# Designing an antibody Fv against a PhoP family regulator

The target is a PhoP family transcriptional regulator from Nocardioides, possibly a single domain of it.

Target sequence (its residues carry no prefix): MLKVQDVRLDPHERKVWRGDREIRLSRKEFDLLHALMARAGLVVTRAELMEDVWDTTFWTSSKTIDVHLGWLRRKLDDDPRKPRLITTLRGHGLRFETSAETT

Starting Fv (heavy chain H: and light chain L:, each numbered sequentially): VH: EVQLQQSGTVLARPGASVKMSCKASGYIFTGDKVHWVKQRPGQGLEWIGTIFPIEGIISYNQKFKGKAKLTAVTSASTAYMEVSSLTNEDSAVYYCTRSWRIDGKYIEYWGQGTSVTVSS VL: DVLMTQTPLSLPVSLGDQASISCRSSQSAMNVFGINRLEWYLQKPGQSPKLLIYKASERFSGVPDRFSGSGSGTDFTLKISRVEAEDLGVYYCFQGRLPKTFGGGTKLEIK

Modelled complex:
Amino acid sequence: MLKVQDVRLDPHERKVWRGDREIRLSRKEFDLLHALMARAGLVVTRAELMEDVWDTTFWTSSKTIDVHLGWLRRKLDDDPRKPRLITTLRGHGLRFETSAETT
Amino acid sequence: EVQLQQSGTVLARPGASVKMSCKASGYIFTGDKVHWVKQRPGQGLEWIGTIFPIEGIISYNQKFKGKAKLTAVTSASTAYMEVSSLTNEDSAVYYCTRSWRIDGKYIEYWGQGTSVTVSS
Amino acid sequence: DVLMTQTPLSLPVSLGDQASISCRSSQSAMNVFGINRLEWYLQKPGQSPKLLIYKASERFSGVPDRFSGSGSGTDFTLKISRVEAEDLGVYYCFQGRLPKTFGGGTKLEIK
């Protein structure tokens, strides 16, 4: 069981909660969230995400990640303009924040 | 019983191409990953590439880009590999292998191998 | 590119002995999930490889408990506590991150 802020993720049952509410995720949305929460507070590069979630080193753009991130943020109620959970660090990658106070 | 059945032995001439198959039986082929592995006589194992049809992803070992082409037909439960511009270095046994999870249990199968001999 | 170094290349044993095979990766086999993408295979003459261990230490279904895997990151070990005749063959380690890479093999054989 991973827990960061009020998000809980069970890798065995593949279930996710925000507070008391269970959030239903697609397979890749879950894998993306899992990868970020497993490295909470650290930057996970887009190359690492493509390799470990999508099993490829070939891509022409990171739109696959961005589409899934958008769906994931909506389902987690995480505002992309002022994110409390998942921060995009342009040119570097994504980070699941360990506290709600982000820039 | 789950099996991966590979196509039969190929005798080929230099410069030709060969397309070999890997058919899954005993379960529904869902387009999960299929890996291809080369083994030259008396030598070790070498990963060629992986096809993941359900995600539309193909990953190649850099050494085999342009040499090998991976495809799949999900409705026929069959993966294919084409090796082009054959040389003596392509004489090998080629394996397909597939793995997935059911109810938390890891499952993996290997085909019996396809022997390719390139003769001058 | 990833270099996988197995030692020894040949391992002669008597039946009942413990055997130990080492595998070193030039690059960490651990993915972002904290899972070591490290597998061990046994290939007997004329056969396809058979999976023994995955995730560095998890025994595959039907593999006897005399086989154990250990290690993390770049250094891994396969141990056989009591070698039986059916254990003879060539052992390969395999790192499952990209580019997926096999070790050079270790031949386990009777003295």

All structures and binding effects described here are computed predictions, and none has been measured.

## Around the target's D52 and D55

Q: In round 1, what do H:F52W in CDR-H2 and H:S99G in CDR-H3 do to the starting design?

A: The predicted effect is positive, and the pair becomes the incumbent, the best design so far and the base for further mutations. H:F52 only grazes K28, whereas the larger tryptophan lies against K28, W54 and D55. Position H:99 has no steady contact either way. L:R97 loses its salt bridge to E51, and L:L98 its backbone hydrogen bond to that residue. The broader aromatic surface may outweigh these losses, though the glycine could also contribute.

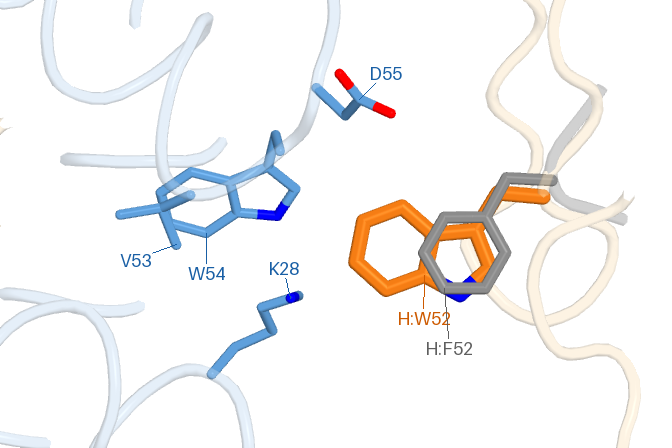
H:F52W beside K28, W54 and D55, with the old side chain gray, the new one orange and target residues blue. In every panel, a dashed line is a polar contact in that particular model; a bond that most other predictions lack is treated as absent in the text.

Q: Round 2 makes L:R97Y and L:L98I, both in CDR-L3. What happens?

A: The variant comes out far behind in the prediction and is dropped. In the incumbent, L:R97 pairs with D52 while L:L98 rests on E51, D55, T56 and T57. The variant has no reliable pose, so its contacts cannot be read. Removing a positive charge and reshaping the neighbouring leucine may deprive this acidic patch of its anchor.

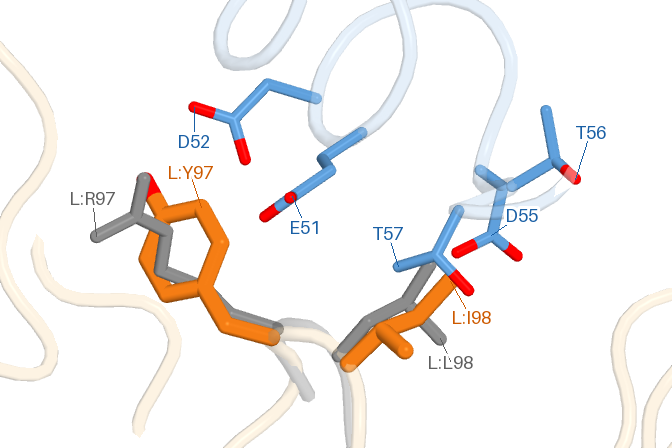
L:R97Y and L:L98I, overlaid on the earlier pose, near E51, D52, D55, T56 and T57.

Q: How do H:K33L in CDR-H1 and L:N31S in CDR-L1 fare in round 3?

A: They underperform in silico and are not kept. H:K33 forms a salt bridge with D55; the uncharged leucine meets T56 instead. Serine at L:31 hardly reaches D52, which the asparagine lay against. The Fv also binds in a different modelled pose, making it hard to blame either local change.

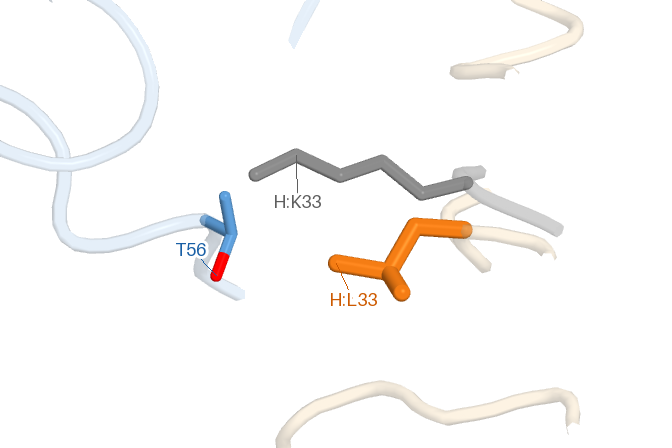
H:K33L near T56, with the old binder overlaid on the new pose.

## CDR-H3 and CDR-L1

Q: What does H:R101N, alone in CDR-H3, do in round 4?

A: It is predicted to boost binding and joins the incumbent. Neither residue touches the target steadily, so contacts do not explain the gain. Removing a positive charge could help if this loop approaches basic target residues.

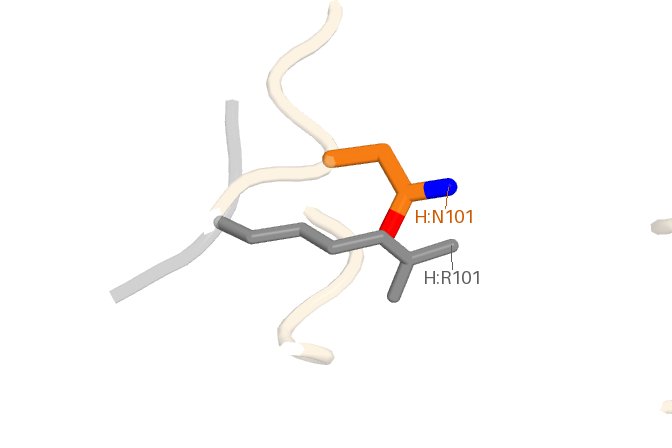
H:R101N, with no target residue close enough to draw.

Q: Round 5 combines H:I102G in CDR-H3 with L:N31D in CDR-L1. What is the result?

A: The pair comes out ahead in the prediction, and both mutations are carried forward. H:102 has no steady contact before or after, and L:31 stays against D52. The contacts offer no explanation, and an aspartate beside an aspartate is not an obvious match. Glycine may let CDR-H3 bend more freely, but the two effects are not separated.

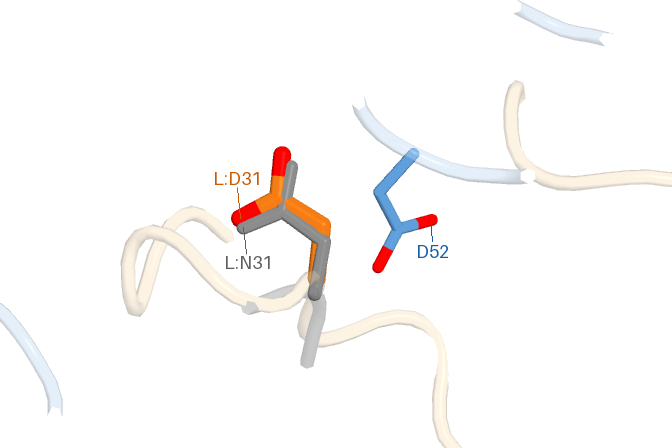
L:N31D next to D52.

## CDR-H2 and the light-chain loops

Q: What follows from H:I57W in CDR-H2 and L:F33Y in CDR-L1 in round 6?

A: This design is less likely to bind, by the model, so the incumbent stays. H:I57 spans W54 and T56, but tryptophan keeps only W54. L:F33 sits against the target's D31, H34, A35 and V53; tyrosine hydrogen-bonds to the D31 backbone and retains H34 and A35, while giving up V53. H:W52 also leaves W54, and H:E55 leaves K28. The extra bulk may disturb more packing than the hydrogen bond repays.

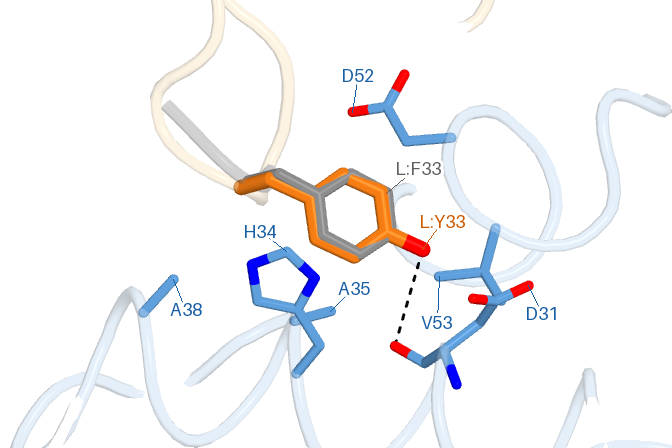
L:F33Y among the target's D31, H34, A35 and V53.

Q: Round 7 tries H:S59K in CDR-H2 with L:L98H in CDR-L3. How does it compare?

A: The predicted effect is strongly negative, and both are discarded. Lysine trades the serine's hydrogen bond to the D55 backbone for a salt bridge and packing at D55 and T56. Histidine holds E51, adding a backbone hydrogen bond, but abandons the leucine's contacts with D55, T56 and T57. The pose shifts, pulling H:W52 off K28 and W54, and H:E55 off K28. A new salt bridge apparently cannot make up for the lost fit.

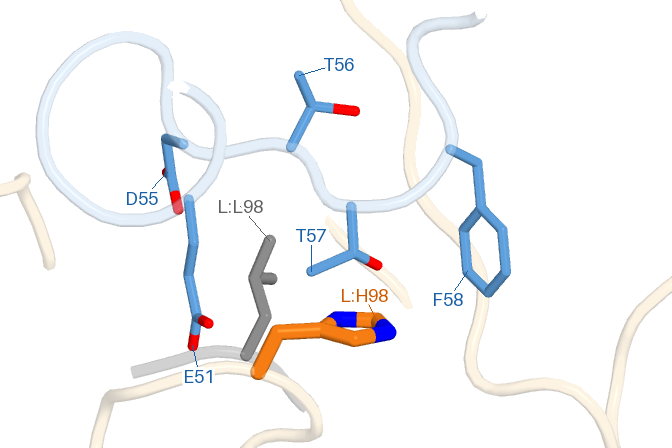
L:L98H near E51, D55, T56 and T57.

Q: Where do H:E55W in CDR-H2 and L:V32T in CDR-L1 leave the design in round 8?

A: Far behind in the prediction, with the incumbent unchanged. Tryptophan keeps the glutamate's contact with K28 and reaches W54 and H68, but removes a negative charge beside that lysine. L:V32 nestles among A35, R39, V44, E48 and D52. Threonine keeps E48, D52 and the backbone hydrogen bond, and adds another hydrogen bond to D52, yet loses A35, R39 and V44. A hydroxyl may suit this partly nonpolar site less well than a methyl group.

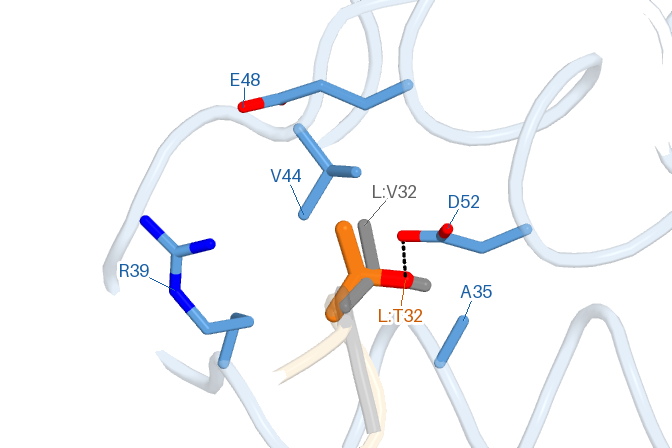
L:V32T among A35, R39, V44, E48 and D52.

Q: Round 9 pairs H:I57V with L:R97Y. What does the model say?

A: The pair is predicted to diminish binding sharply and is set aside. The pose changes: H:57 moves from W54 and T56 to R46, A47 and M50. Tyrosine at L:97 hydrogen-bonds to R39 and D52 but cannot replace the arginine's salt bridge. Both variants containing L:R97Y fail to hold the incumbent's pose, which suggests the arginine helps position the Fv, although it is never mutated alone.

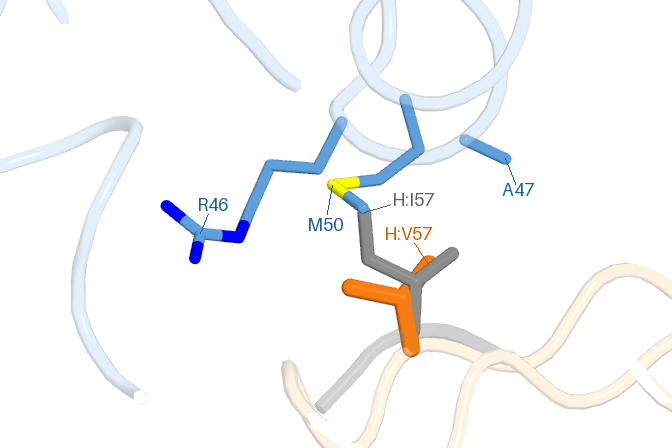
H:I57V near R46, A47 and M50, with the old binder overlaid on the new pose.

## CDR-L1 and the heavy-chain loops

Q: What is the effect of H:K33S with the reversion L:D31N in round 10?

A: It is negative in the prediction, and neither is adopted. Serine gives up the lysine's salt bridge to D55, while L:31 still touches D52. H:W52 gains a hydrogen bond to D55 and H:D103 a salt bridge to R14. However, H:W52 loses W54, L:V32 loses R39 and L:L98 loses E51. With such scattered changes, either mutation could be responsible.

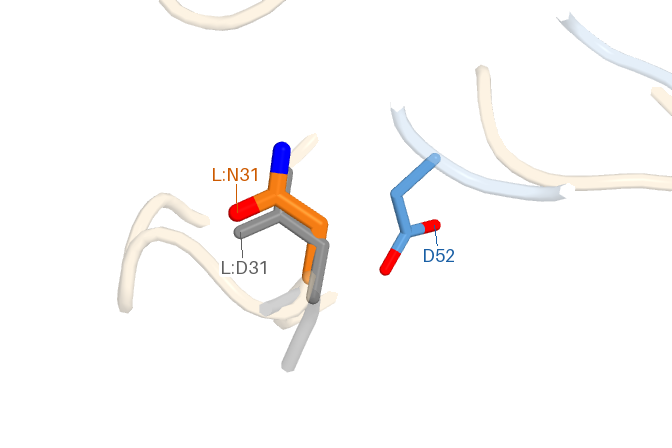
L:D31N beside D52.

Q: Round 11 changes only L:M30L in CDR-L1. What comes of it?

A: The predicted effect is neutral, and the incumbent keeps its methionine. Neither side chain makes steady contact with the target, consistent with a tolerated exchange of similar hydrophobic residues.

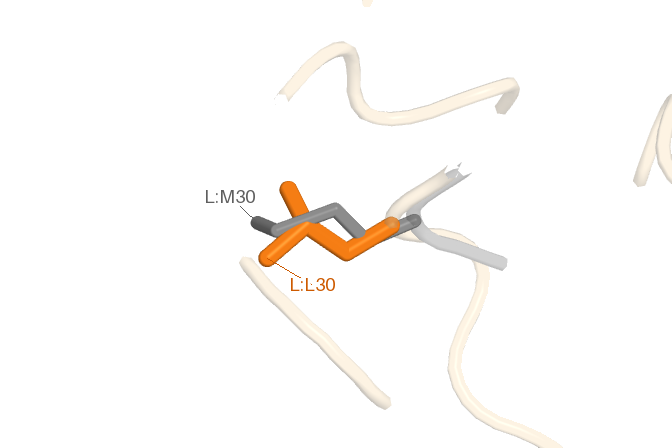
L:M30L, with no target residue near enough to show.

Q: How does round 12 go, with H:I57W and L:R97K?

A: The variant underperforms in silico and is dropped. Lysine preserves the charge but only brushes D52, perhaps because it lacks arginine's reach and broad guanidinium group. Tryptophan at H:57 touches M50 and T56 instead of W54 and T56. As in round 6, H:W52 loses W54 and H:E55 loses K28, hinting that a large ring here displaces its neighbours.

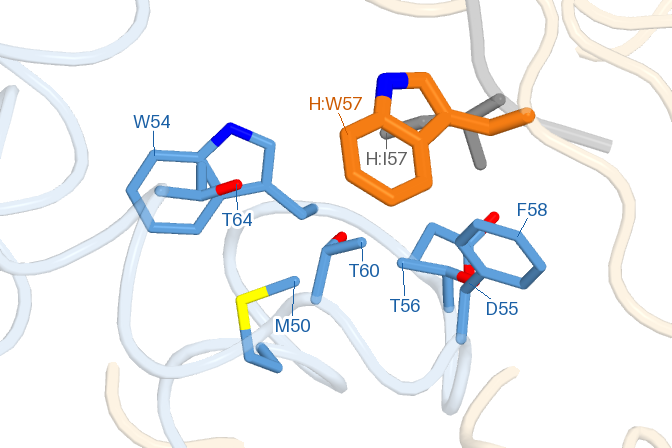
H:I57W near M50, W54 and T56.

Q: Round 13 restores two starting residues through H:W52F and H:N101R. What happens?

A: The result comes out behind in the prediction, so H:W52 and H:N101 remain. Phenylalanine merely skims K28, without the tryptophan's packing on W54 and D55. H:N101 lightly touches R27 and K28, whereas arginine puts a positive charge close to R27. That repulsion offers a plausible reason for the outcome of round 4. A new hydrogen bond from L:R37 to the D52 backbone does not rescue the pair.

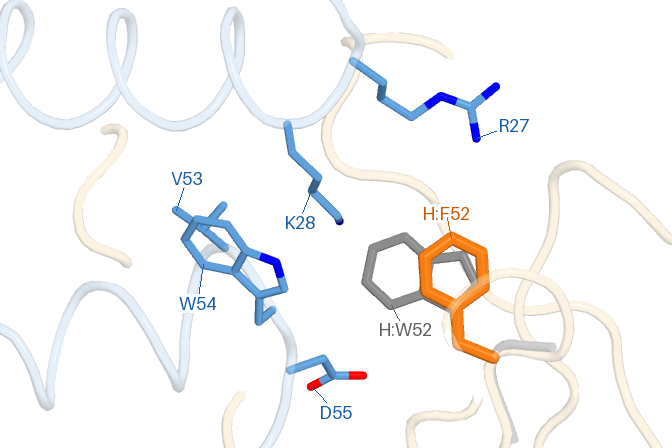
H:W52F near R27, K28, W54 and D55.

Q: What do L:D31N and L:F33L do together in round 14?

A: They make the Fv much less likely to bind, by the model, and are rejected. L:31 keeps touching D52. Leucine retains H34 and A35 and adds a backbone hydrogen bond to H34, but misses the target's D31 and V53, which the phenyl ring covers. H:K105 pairs with the target's D31 while approaching the like-charged K28. Contacts also lapse between H:E55 and K28, L:V32 and A35, and L:L98 and E51. This helical surface may need the flat ring, though the reversion could share the blame.

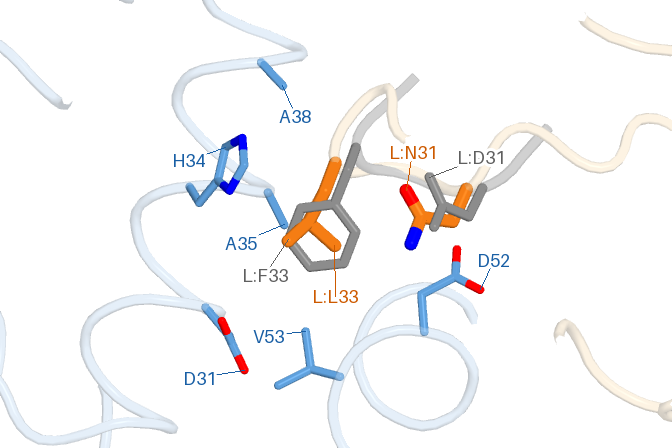
L:F33L and L:D31N near the target's D31, H34, A35, D52 and V53.

Q: Round 15 shortens one side chain with H:I57V and lengthens another with L:V32I. How does that fare?

A: It is predicted to diminish binding, and the incumbent stands. Valine at H:57 keeps T56 but loses W54. Isoleucine at L:32 preserves A35, E48 and the D52 backbone-mediated contact, but exchanges R39 and V44 for L49, while L:F33 slips off the target's D31. One or both sites seem sensitive to a single methylene group.

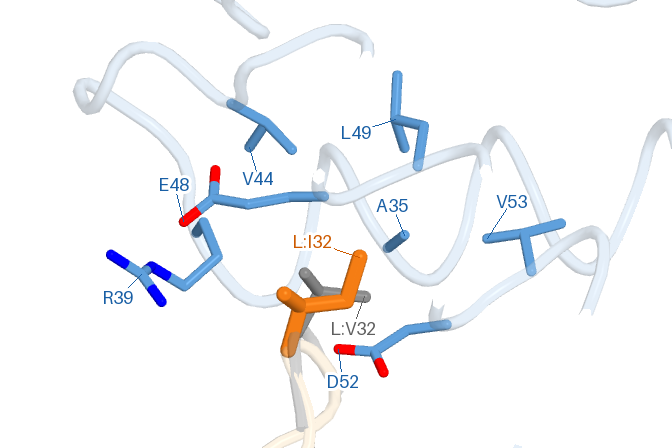
L:V32I among A35, R39, V44, E48, L49 and D52.

## CDR-H3 and the light chain's hold on D52

Q: In round 16, what happens when H:K33S accompanies H:E108D in CDR-H3?

A: The pair outperforms the incumbent in silico and replaces it. The H:K33 salt bridge to D55 disappears, and H:108 has no steady contact in either form. Elsewhere, H:D103 packs against and hydrogen-bonds to H12, and H:K105 forms a salt bridge with the target's D31, although H:W52 loses W54 and L:V32 loses E48. CDR-H3 may be settling into a better position. Since H:K33S also appears in round 10, its value may depend on the accompanying mutation.

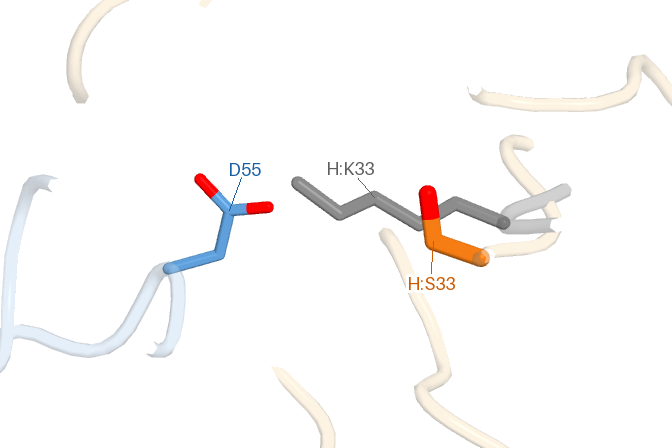
H:K33S near D55.

Q: What does the single CDR-H3 mutation H:D103I do in round 17?

A: Its predicted effect is strongly negative, so the aspartate stays. H:D103 lies against P11 and H12 and hydrogen-bonds to H12; isoleucine keeps only P11. H:N101 loses a backbone hydrogen bond to R27, and H:K105 comes close to the like-charged K28, while L:V32 regains E48. The loss belongs to this one mutation, suggesting that the carboxylate holds the loop in place as a nonpolar side chain cannot.

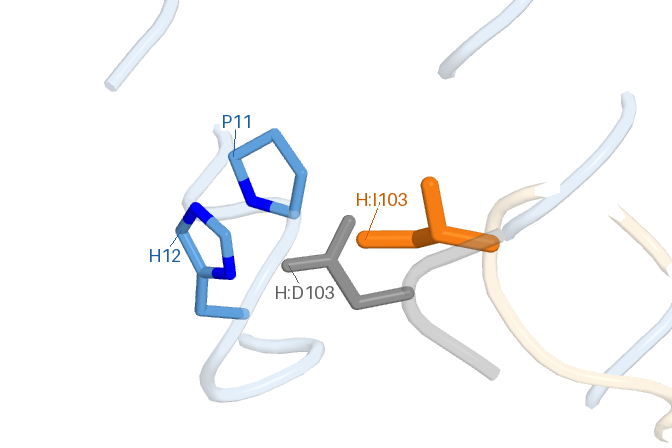
H:D103I beside P11 and H12.

Q: Round 18 makes L:V32G and L:R37L in CDR-L1. What is the outcome?

A: The variant underperforms by a wide margin in silico and is not kept. Glycine retains the backbone hydrogen bond to D52 but loses the valine's packing on A35, R39 and D52. L:R37 hydrogen-bonds to the D52 backbone and forms a salt bridge with D55; leucine makes no steady contact. L:D31 leaves D52, and both L:F33 and H:K105 leave the target's D31. New contacts from H:W52 to W54 and H:S59 to T56 apparently cannot offset this loosened grip.

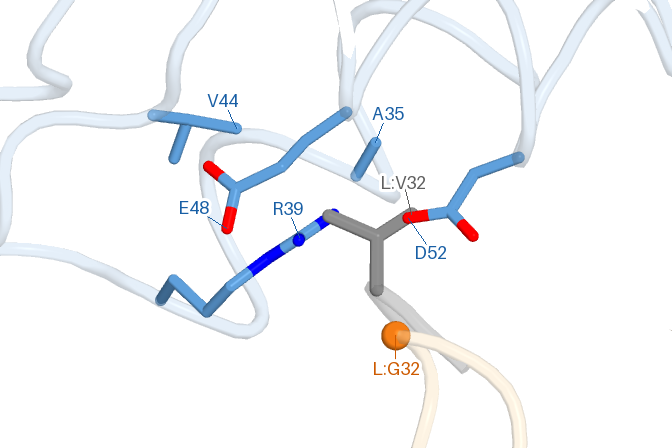
L:V32G among A35, R39, V44, E48 and D52.

## What this target wants

The best design is that of round 16, carrying H:K33S, H:F52W, H:S99G, H:R101N, H:I102G, H:E108D and L:N31D. It comes out far ahead of the start in the prediction, with a confidently modelled interface.

Its sequence: VH: EVQLQQSGTVLARPGASVKMSCKASGYIFTGDSVHWVKQRPGQGLEWIGTIWPIEGIISYNQKFKGKAKLTAVTSASTAYMEVSSLTNEDSAVYYCTRGWNGDGKYIDYWGQGTSVTVSS VL: DVLMTQTPLSLPVSLGDQASISCRSSQSAMDVFGINRLEWYLQKPGQSPKLLIYKASERFSGVPDRFSGSGSGTDFTLKISRVEAEDLGVYYCFQGRLPKTFGGGTKLEIK

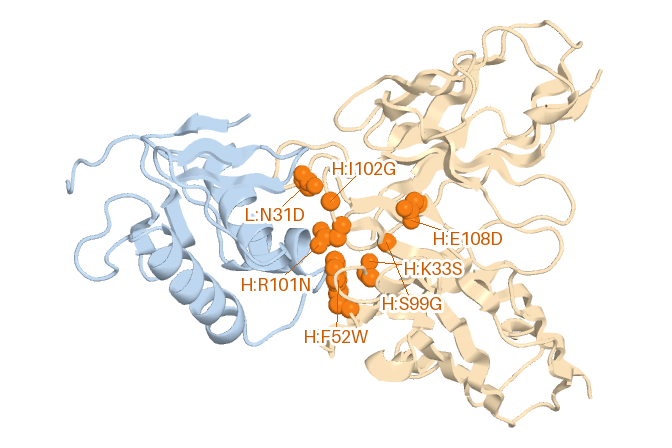
The whole final complex, with the target pale blue, the binder pale orange and side chains that differ from the start as orange spheres.

The predictions favor positive light-chain residues facing the acidic D52 and D55: L:R97 pairs with D52, and L:R37 and L:K100 with D55. The H:K33 salt bridge to D55 appears dispensable in a suitable background.

Around this core, they favor closely fitted nonpolar side chains: L:V32 at A35 and R39, L:F33 at the target's D31, H34 and A35, L:L98 along E51 and D55 to T57, H:I57 at W54 and T56, and the broad H:W52 ring at K28 and D55. The small H:S59 hydrogen-bonds to the D55 backbone. Most of these preferences rest on paired mutations, so they remain inferences.

Toward H12, R14 and R27, the predictions favor acidic or small neutral residues. H:D103 hydrogen-bonds to H12, H:D32 pairs with R27, and the backbones of H:G31 and H:N101 engage R27 while that of H:G102 reaches R14. Nearby, H:K105 pairs with the target's D31.

The clearest things to avoid, by the model, are arginine at H:101 and isoleucine in place of H:D103, both tested through single mutations. The predictions also disfavor replacing the light-chain arginines, resizing the fitted hydrophobic residues, or giving up their packing for an extra polar bond.